# A nanobody against Burkholderia immunity protein 70

The surface this nanobody covers is a patchwork of short stretches of strand, a little helix and several loops. It offers exposed backbone, small polar side chains, a few acidic groups and some nonpolar surface. It belongs to immunity protein 70 of a Burkholderia polymorphic toxin system, and the sequence shown may be a single domain of that protein.

Target sequence: MSVGVRVGSIVDEVGASSFFNSFFSTIWGLLEPKGPGTKYPVVSSEFYEGSVSAQHVEKALEELRAIREELKNFPPTAVIWDYEDRSKQPPWGSDISSDITSMSNYFVSSTGRDLFDLLIEAFDDAKQNKSDVAIEEV

Starting nanobody, a VHH of 112 residues: EVQLVESGGGLVQAGGSLRLSCVASGISIEKALMAWYRQPPGNERDWVATIEGENLRYADSVKGRFTVSRDNAKNTLYLQMNSLEPEDTATYYCWDDEYNIWGQGTLVTVSS

Backbone model:
């Protein structure tokens, strides 16, 4: 199934749920050695579970920016497609475009947007509008 | 039941073109993450192309020669193959991410 991120009346399409799961799986496996949600609890736990309350949106933005910065230190081959099943690979395997230089720019939405740009824009809008951010099927 | 059925394979001279079809049933392809793979005789299955909405990806070996597309009304995924080379000879499969299913494949033979 396909998922998107909702803020108020606007939904930004992300892509397949397996693809979005790989974004969270990579955070958990590369950045959270003590377990999922232990370093970036708003993004890697609250958001992963379906929504971020308006009062946590600013913290989510801080976490997203920090996650993006840390992921610059990991090559694209470090992707963890499925945290629960480490044998799973992306459809393209290790055939990664030279334009993708690290895990920080690895994820591209079904509409061709850098996923971090998409998420930061959505959370910025939610901050301005004092809205929740939710993941939903599209 | 979810099914994928490939067709359009055949024998073609080097430099020629073929269009492969993958008809899906039991699943909508409109927003699905789907891919084409190929298995050359006696070799492992190789990734060819992926489509997810507007996001298209191609293996370097086919970039500029192959185009993936879909017709939502016919629930059909296409692979347009141009400037075919003998090394493109393979059985071509379509694949769906959500159900992790494969079609039966369609054979493409490119003669020199």
């Amino acid at each position: 199934m396909s998922v998107g991120v909702r803020v108020g009346s606007i939904v930004d399409e992300v892509g397949a749920s397996s693809f979005f799961n790989s974004f969270f799986s990579t955070i958990w496996g590369l950045l959270e050695p003590k377990g999922p949600g232990t370093k970036y609890p708003v993004v890697s736990s609250e958001f992963y579970e379906g929504s971020v309350s308006a009062q946590h949106v600013e913290k989510a933005l801080e976490e997203l920016r920090a996650i993006r910065e840390e992921l610059k230190n990991f090559p694209p081959t470090a992707v963890i497609w499925d945290y629960e099943d480490r044998s799973k690979q992306p459809p393209w395997g290790s055939d990664i475009s030279s334009d993708i230089t690290s895990m920080s720019n690895y994820f591209v939405s079904s509409t061709g947007r850098d996923l971090f740009d998409l998420l930061i824009e959505a959370f910025d809008d939610a901050k301005q509008n004092k809205s929740d951010v939710a993941i939903e099927e599209v | 039941e979810v099914q994928l059925v490939e067709s359009g394979g055949g024998l073609v001279q080097a430099g020629g073109s073929l269009r492969l079809s993958c008809v899906a049933s039991g699943i909508s392809i409109e927003k699905a993450l789907m891919a084409w793979y190929r298995q050359p005789p006696g070799n492992e299955r190789d990734w060819v192309a992926t489509i997810e909405g507007e996001n298209l990806r191609y293996a370097d070996s086919v970039k500029g020669r192959f185009t993936v597309s879909r017709d939502n009304a016919k629930n059909t995924l296409y692979l347009q193959m141009n400037s075919l080379e003998p090394e493109d000879t393979a059985t071509y499969y379509c694949w769906d991410d959500e159900y992790n299913i494969w079609g039966q494949g369609t054979l493409v033979t490119v003669s020199s």

Nothing here was measured in a lab: the structures are modelled, and every effect is judged from a computed assessment of the interface. Residues are numbered sequentially along each chain, without an antibody numbering scheme.

At the outset, the binder's CDR1 loop meets the target's strand residues Ser2, Glu13 and Ala16. CDR2 lies against the target's Gly15, Ala16, Trp92 and the loop from Val108 to Ser110, while CDR3 reaches its Met1, Ser18 and Pro91. The binder's framework also takes part, with Tyr37 hydrogen bonding to the backbone of the target's Pro91 and Trp47 resting on Pro91, Trp92 and Asp95.

Each variant is built from the incumbent, the best design up to that point, and compared with it.

## 1. Glutamate 52 to leucine

Q: What happens when glutamate 52, in the binder's CDR2, is changed to leucine?

A: The variant is predicted to bind more weakly and is not kept. Glu52 lies against the target's Gly15, Ala16 and Ser110 and hydrogen bonds to the Ala16 backbone. Leucine keeps these neighbors and adds Phe19, but cannot make that bond.

Elsewhere, the binder's Leu33 trades Ala16 for Pro91, Lys31 touches Glu13 without its former salt bridge, and Asn55 loses its backbone bond to Ser110. The added nonpolar contact apparently does not pay for these disturbances.

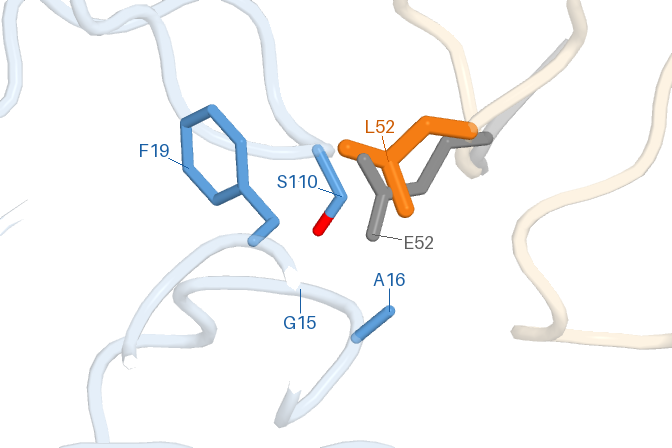
Glutamate 52 to leucine beside the target's Gly15, Ala16, Phe19 and Ser110, with the old side chain gray, the new one orange and target residues blue. These views use one predicted model apiece and draw its polar contacts as dashes; the discussion ignores those that don't recur across predictions.

## 2. Aspartate 97 to glycine

Q: How does the design respond to mutating aspartate 97 to glycine in CDR3?

A: Computed binding goes down sharply. Asp97 hydrogen bonds to Ser18 in the target's helix, and glycine has no side chain to do so. The variant cannot be placed reliably on the target, so its contacts are unknown. Both the missing bond and a floppier CDR3 could contribute.

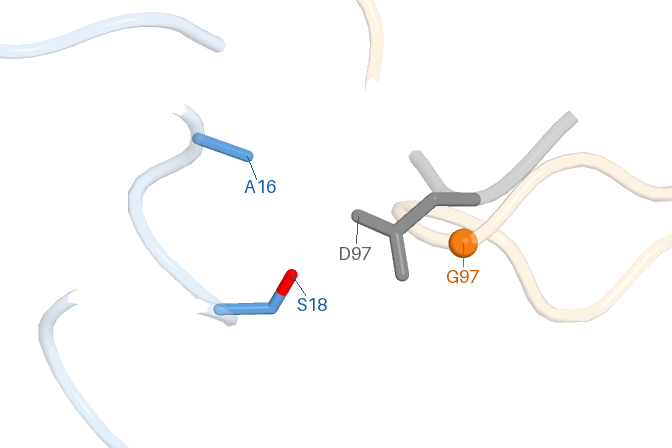
Aspartate 97 to glycine, shown with the target's Ala16 and Ser18.

## 3. Asparagine 55 to serine

Q: What is the effect of asparagine 55 to serine, in CDR2?

A: This mutation is predicted to be very harmful. Asn55 hydrogen bonds to the backbone of the target's Val108 and Ser109, and its own backbone pairs with that of Ser110, which it also packs against. Serine retains only the packing. Although polar, it is probably too short to reach the same backbone groups.

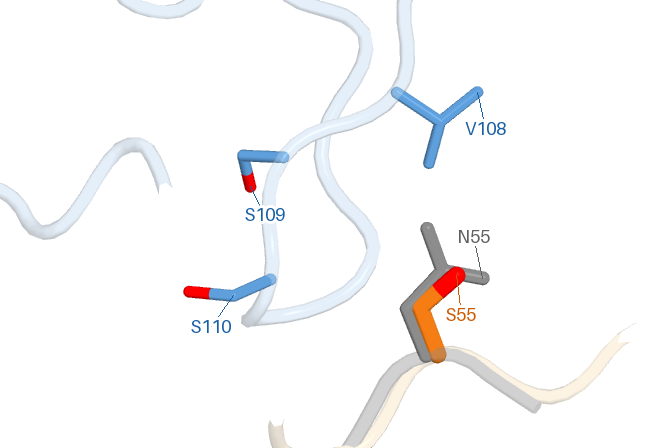
Asparagine 55 to serine next to the target's Val108, Ser109 and Ser110.

## 4. Lysine 31 to glutamine

Q: In CDR1, what follows from changing lysine 31 to glutamine?

A: The change is computed to be unfavorable. Lys31 forms a salt bridge with the target's Glu13, lies against Ser2 and bonds to Ser2 through its backbone. Glutamine preserves just the backbone bond. Being neutral and shorter, it gives up both the charge pairing and the packing, which likely explains the decline.

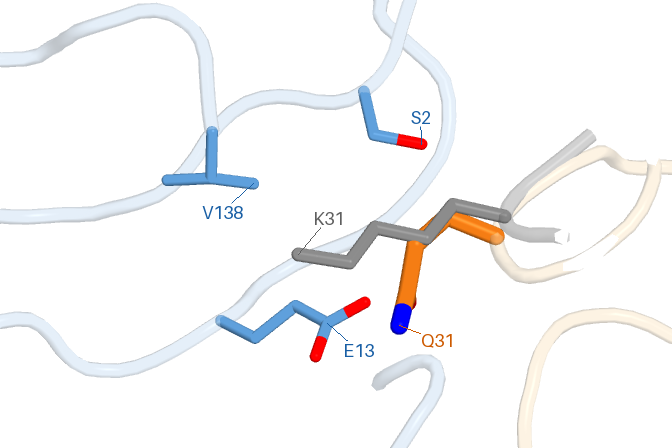
Lysine 31 to glutamine, with the target's Ser2, Glu13 and Val138.

## 5. Glycine 53 to alanine

Q: How does glycine 53 to alanine fare in CDR2?

A: It is predicted to be deleterious. Gly53 only grazes the target's Ser110, and alanine's methyl group makes fuller contact there. However, the salt bridge between the binder's Lys31 and the target's Glu13 disappears. A methyl group offers Glu13 no polar partner in exchange, which may be why the trade fails.

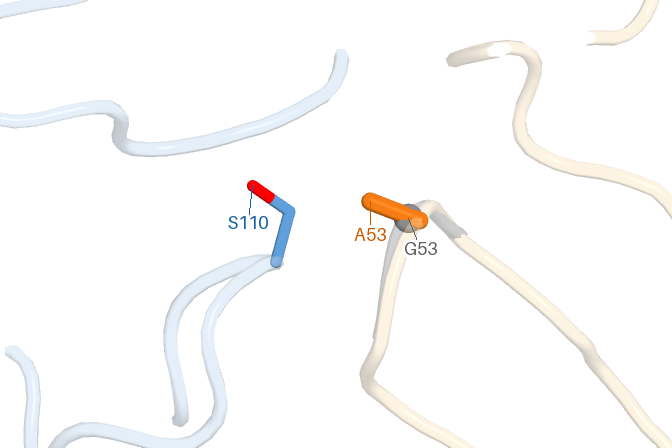
Glycine 53 to alanine beside the target's Ser110.

## 6. Asparagine 55 to arginine

Q: What does asparagine 55 to arginine do to the design?

A: Computed binding goes down, though less steeply than with serine. Arginine packs against the target's Val108 and Ser110 and keeps the backbone pairing with Ser110, but the hydrogen bonds to the Val108 and Ser109 backbone are gone. Since both a shorter and a longer polar residue lose them, the reach and geometry of asparagine's amide seem to matter.

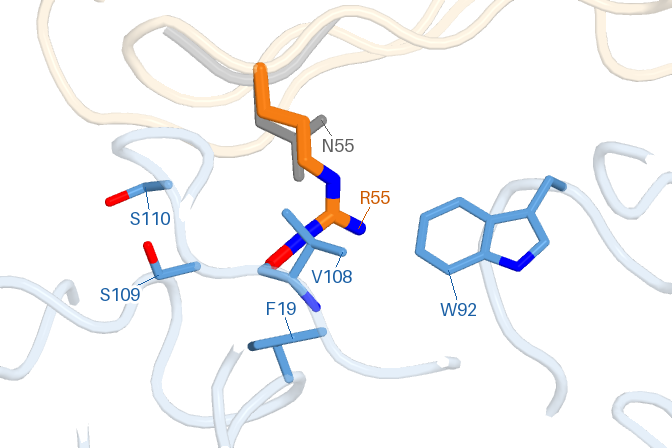
Asparagine 55 to arginine among the target's Phe19, Trp92, Val108, Ser109 and Ser110.

## 7. Glutamate 54 to threonine

Q: What comes of mutating glutamate 54 to threonine, also in CDR2?

A: The mutation is predicted to be neutral, and the incumbent stays. Glu54 bonds backbone to backbone with the target's Ser110. Threonine keeps this link and adds a hydrogen bond to the Ser110 backbone, with no evident gain. The useful part of this residue appears to be its main chain.

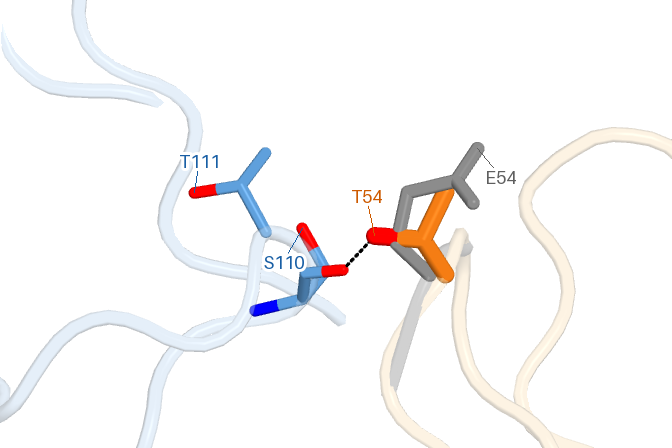
Glutamate 54 to threonine near the target's Ser110 and Thr111.

## 8. Lysine 31 to isoleucine and arginine 57 to glutamine

Q: What if lysine 31 to isoleucine in CDR1 is combined with arginine 57 to glutamine in CDR2?

A: Together they are predicted to be highly deleterious, and no trustworthy arrangement of the complex emerges. Isoleucine cannot reproduce the salt bridge from Lys31 to the target's Glu13. Arg57 lies on the target's Trp92, and glutamine lacks the flat, charged group that suits an aromatic ring. Either mutation could be responsible, or both.

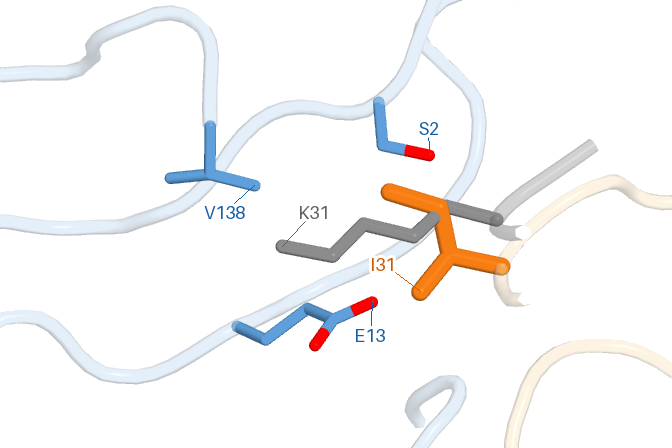
Lysine 31 to isoleucine, shown with the target's Ser2, Glu13 and Val138.

## 9. Glutamate 52 to tyrosine

Q: How is binding affected by glutamate 52 to tyrosine?

A: This variant is predicted to bind far more weakly. Glutamate fits between the target's Gly15, Ala16 and Ser110 while bonding to the Ala16 backbone. With tyrosine, the binder's position becomes too uncertain to read contacts from. A broad, rigid ring may simply not fit between the target's strand and loop.

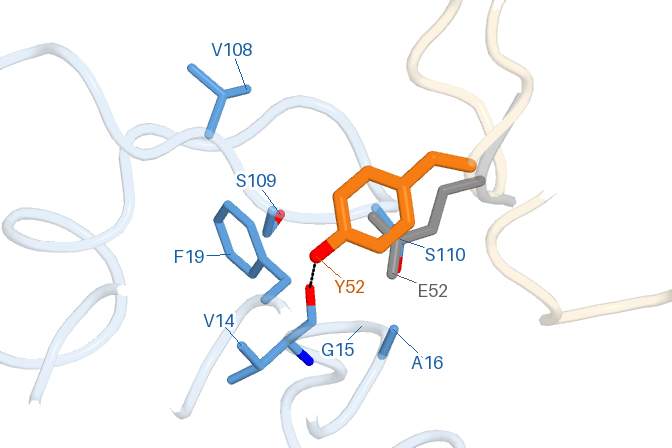
Glutamate 52 to tyrosine amid the target's Val14 to Ala16, Phe19 and Val108 to Ser110.

## 10. Glutamate 98 to leucine

Q: What happens in CDR3 with glutamate 98 to leucine?

A: The substitution is predicted to be harmful. Glu98 hydrogen bonds to the backbone of the target's Met1, whereas leucine merely rests against that residue. At the very end of the target chain, a directed polar bond seems to be worth more than a nonpolar touch.

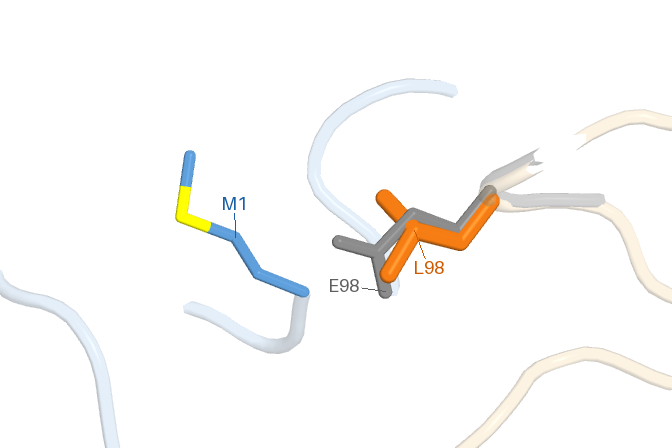
Glutamate 98 to leucine beside the target's Met1.

## 11. Leucine 33 to valine

Q: What results from leucine 33 to valine in CDR1?

A: It is computed to be strongly unfavorable. Leu33 packs against the target's Ala16, and the valine variant yields no dependable model of the complex. Valine is also nonpolar, but it is shorter and branches closer to the backbone, so it may fail to reach this small target side chain.

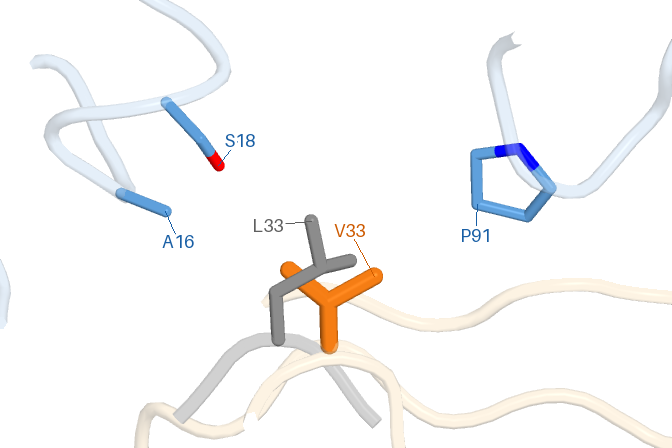
Leucine 33 to valine, with the target's Ala16, Ser18 and Pro91.

## 12. Glutamate 54 to aspartate

Q: Does changing glutamate 54 to aspartate make a difference?

A: The change is predicted to be harmless but no gain, so it is not carried forward. The backbone pairing with the target's Ser110 survives the shorter side chain. As with threonine, this suggests that the position tolerates different polar residues while its main chain stays in place.

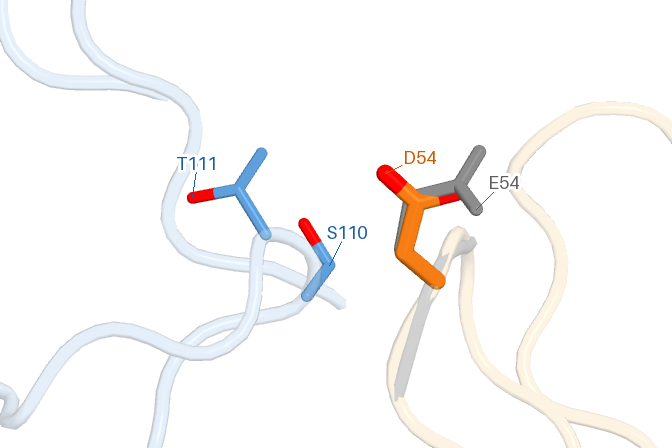
Glutamate 54 to aspartate near the target's Ser110 and Thr111.

## 13. Glycine 53 to threonine

Q: How does glycine 53 to threonine compare with the incumbent?

A: It is predicted to bind more tightly and becomes the new incumbent. Where glycine just brushes the target's Ser110, threonine packs against both Ser110 and Glu13 and hydrogen bonds to Glu13. The binder's Lys31 loses its salt bridge, as it does with alanine here. The likely difference is that threonine adds packing and gives Glu13 a replacement polar partner.

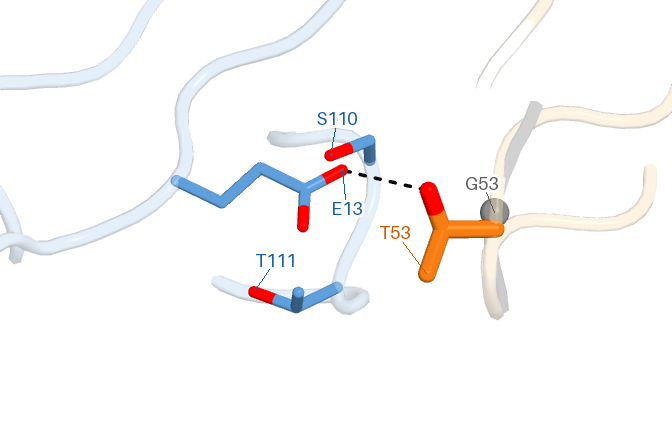
Glycine 53 to threonine beside the target's Glu13, Ser110 and Thr111.

## 14. Leucine 33 to alanine

Q: With Thr53 in the binder, what does leucine 33 to alanine do?

A: Computed binding drops steeply, and the variant has no convincing placement on the target. Alanine removes most of the side chain that lay against the target's Ala16. Taken with the valine result, this suggests that position 33 needs leucine's length to fill the space.

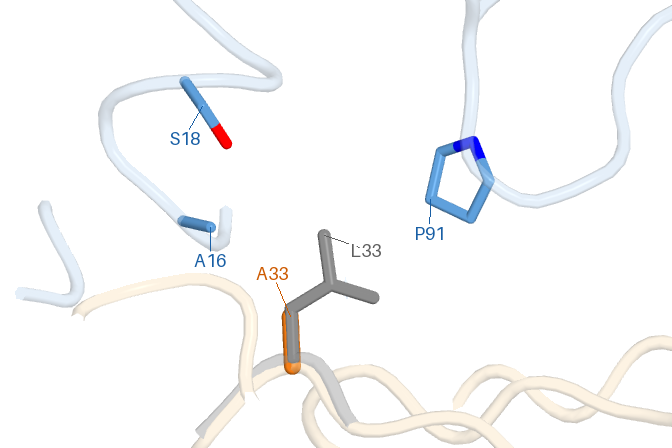
Leucine 33 to alanine, with the variant laid onto the earlier design's pose near the target's Ala16, Ser18 and Pro91.

## 15. Alanine 59 to valine

Q: What is the result of alanine 59 to valine, at the end of CDR2?

A: This mutation is predicted to be neutral and is left out. Ala59 hardly reaches the target's Asp95, while the larger valine packs against it. Nonpolar bulk has little to offer a charged carboxylate, which may be why the closer contact earns nothing.

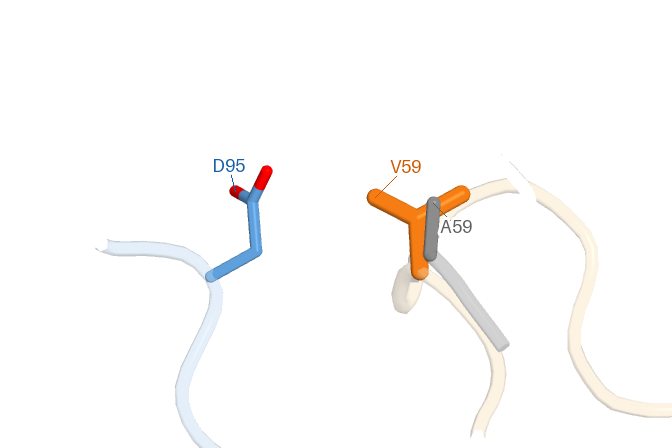
Alanine 59 to valine next to the target's Asp95.

## 16. Glutamate 52 to leucine, alongside Thr53

Q: How does glutamate 52 to leucine behave when its neighbor is threonine?

A: Here it is predicted to be severely harmful, a larger setback than in the starting design. The incumbent's Glu52 touches the target's Gly15 and Ser110 and bonds to the Ala16 backbone. With leucine, the modelled complex is too doubtful to interpret. Thr53 may leave the loop less able to accommodate a branched side chain.

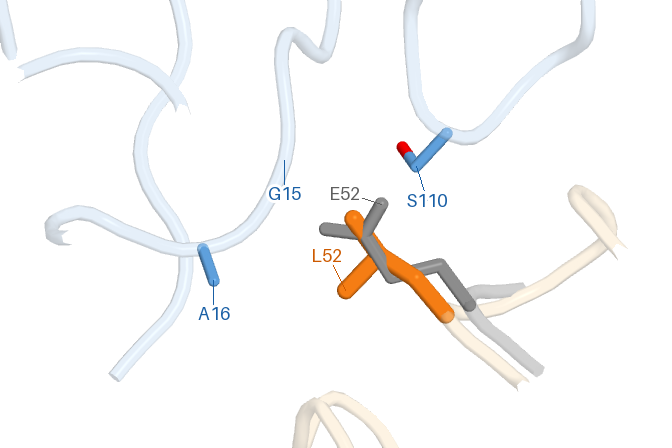
Glutamate 52 to leucine, shown with the target's Gly15, Ala16 and Ser110.

## 17. Glutamate 52 to methionine

Q: What does glutamate 52 to methionine do in the same setting?

A: Computed binding goes up, and this variant takes over as the incumbent. Methionine gives up the bond to the target's Ala16 backbone and packs against Gly15, Ala16, Phe19 and Ser110. The gain comes despite losses elsewhere: the binder's Lys31 no longer bonds to Ser2, Thr53 no longer packs on Glu13, and Glu54 loses contact with Thr111.

Leucine reaches the same target residues in variant 1, so those contacts alone do not explain the outcome. Methionine, like glutamate, is flexible and unbranched along its stem, and may thread into a space that suits leucine and tyrosine poorly.

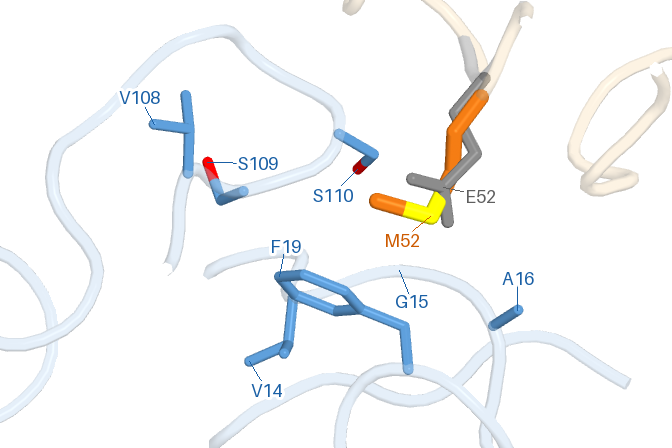
Glutamate 52 to methionine amid the target's Val14 to Ala16, Phe19 and Val108 to Ser110.

## 18. Lysine 31 to arginine and threonine 53 to aspartate

Q: What happens when lysine 31 to arginine is paired with threonine 53 to aspartate?

A: The pair is predicted to be beneficial, and both mutations are kept. In the incumbent, Lys31 only lies against the target's Ser2. Arginine instead packs on Glu13, restores the salt bridge with it and regains the backbone bond to Ser2.

Thr53 packs on the target's Ser110, while aspartate packs on both Ser110 and Glu13, bringing negative charges close together. The arginine may offset that repulsion, but neither mutation is tested alone, so the credit belongs to the pair.

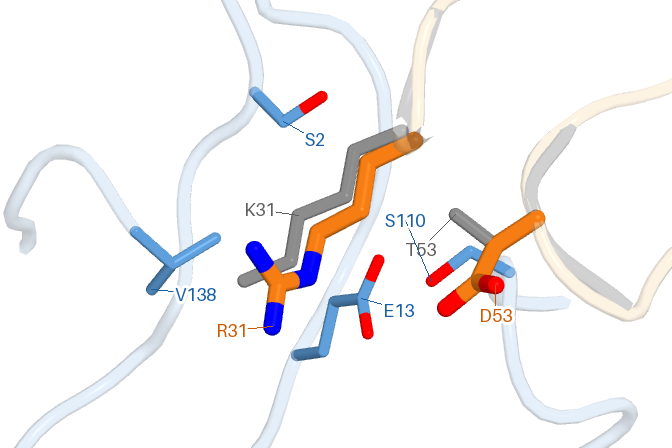
Lysine 31 to arginine and threonine 53 to aspartate, with the target's Ser2, Glu13, Ser110 and Val138.

## The overall best design

Final sequence: EVQLVESGGGLVQAGGSLRLSCVASGISIERALMAWYRQPPGNERDWVATIMDENLRYADSVKGRFTVSRDNAKNTLYLQMNSLEPEDTATYYCWDDEYNIWGQGTLVTVSS

Variant 18 is the best design, differing from the start by lysine 31 to arginine, glutamate 52 to methionine and glycine 53 to aspartate. It is predicted to bind much more tightly than the starting nanobody, and its interface is modelled with confidence.

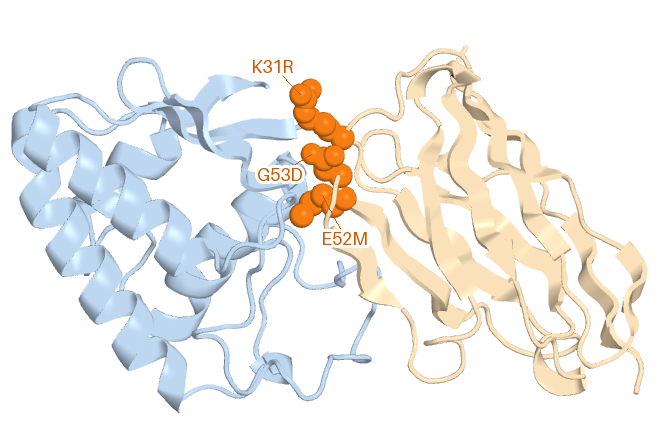
The whole final complex, with the target pale blue, the binder pale orange and the side chains that differ from the start as orange spheres.

## What this target wants from a binder

The predictions favor polar groups matched to the target's backbone and small side chains. The binder's Asn55 serves the loop from Val108 to Ser110, Asp97 serves Ser18, and Glu98 serves Met1. Every replacement tried at these positions lowers computed binding.

Nonpolar contact is favored when the shape fits. Position 33 prefers leucine to smaller residues against the target's Ala16 and Pro91. Position 52 does best with flexible methionine reaching toward Phe19, and leucine and tyrosine are best avoided there.

Near the target's Glu13, the predictions favor a long, positive side chain at binder position 31 and a small polar one at 53, either threonine or aspartate paired with Arg31. Glutamine at 31 and alanine at 53 fare worse. Positions 54 and 59 tolerate the changes tried without benefiting.

The binder's Tyr37, Trp47, Thr50, Arg57 and Trp95 cover the target's Pro91 and Trp92 in both the starting and final models, though none is tested on its own. The final model also leaves like charges close together, with the binder's Asp53 near the target's Glu13 and its Asp60 near Asp95, and whether relieving them would help remains open.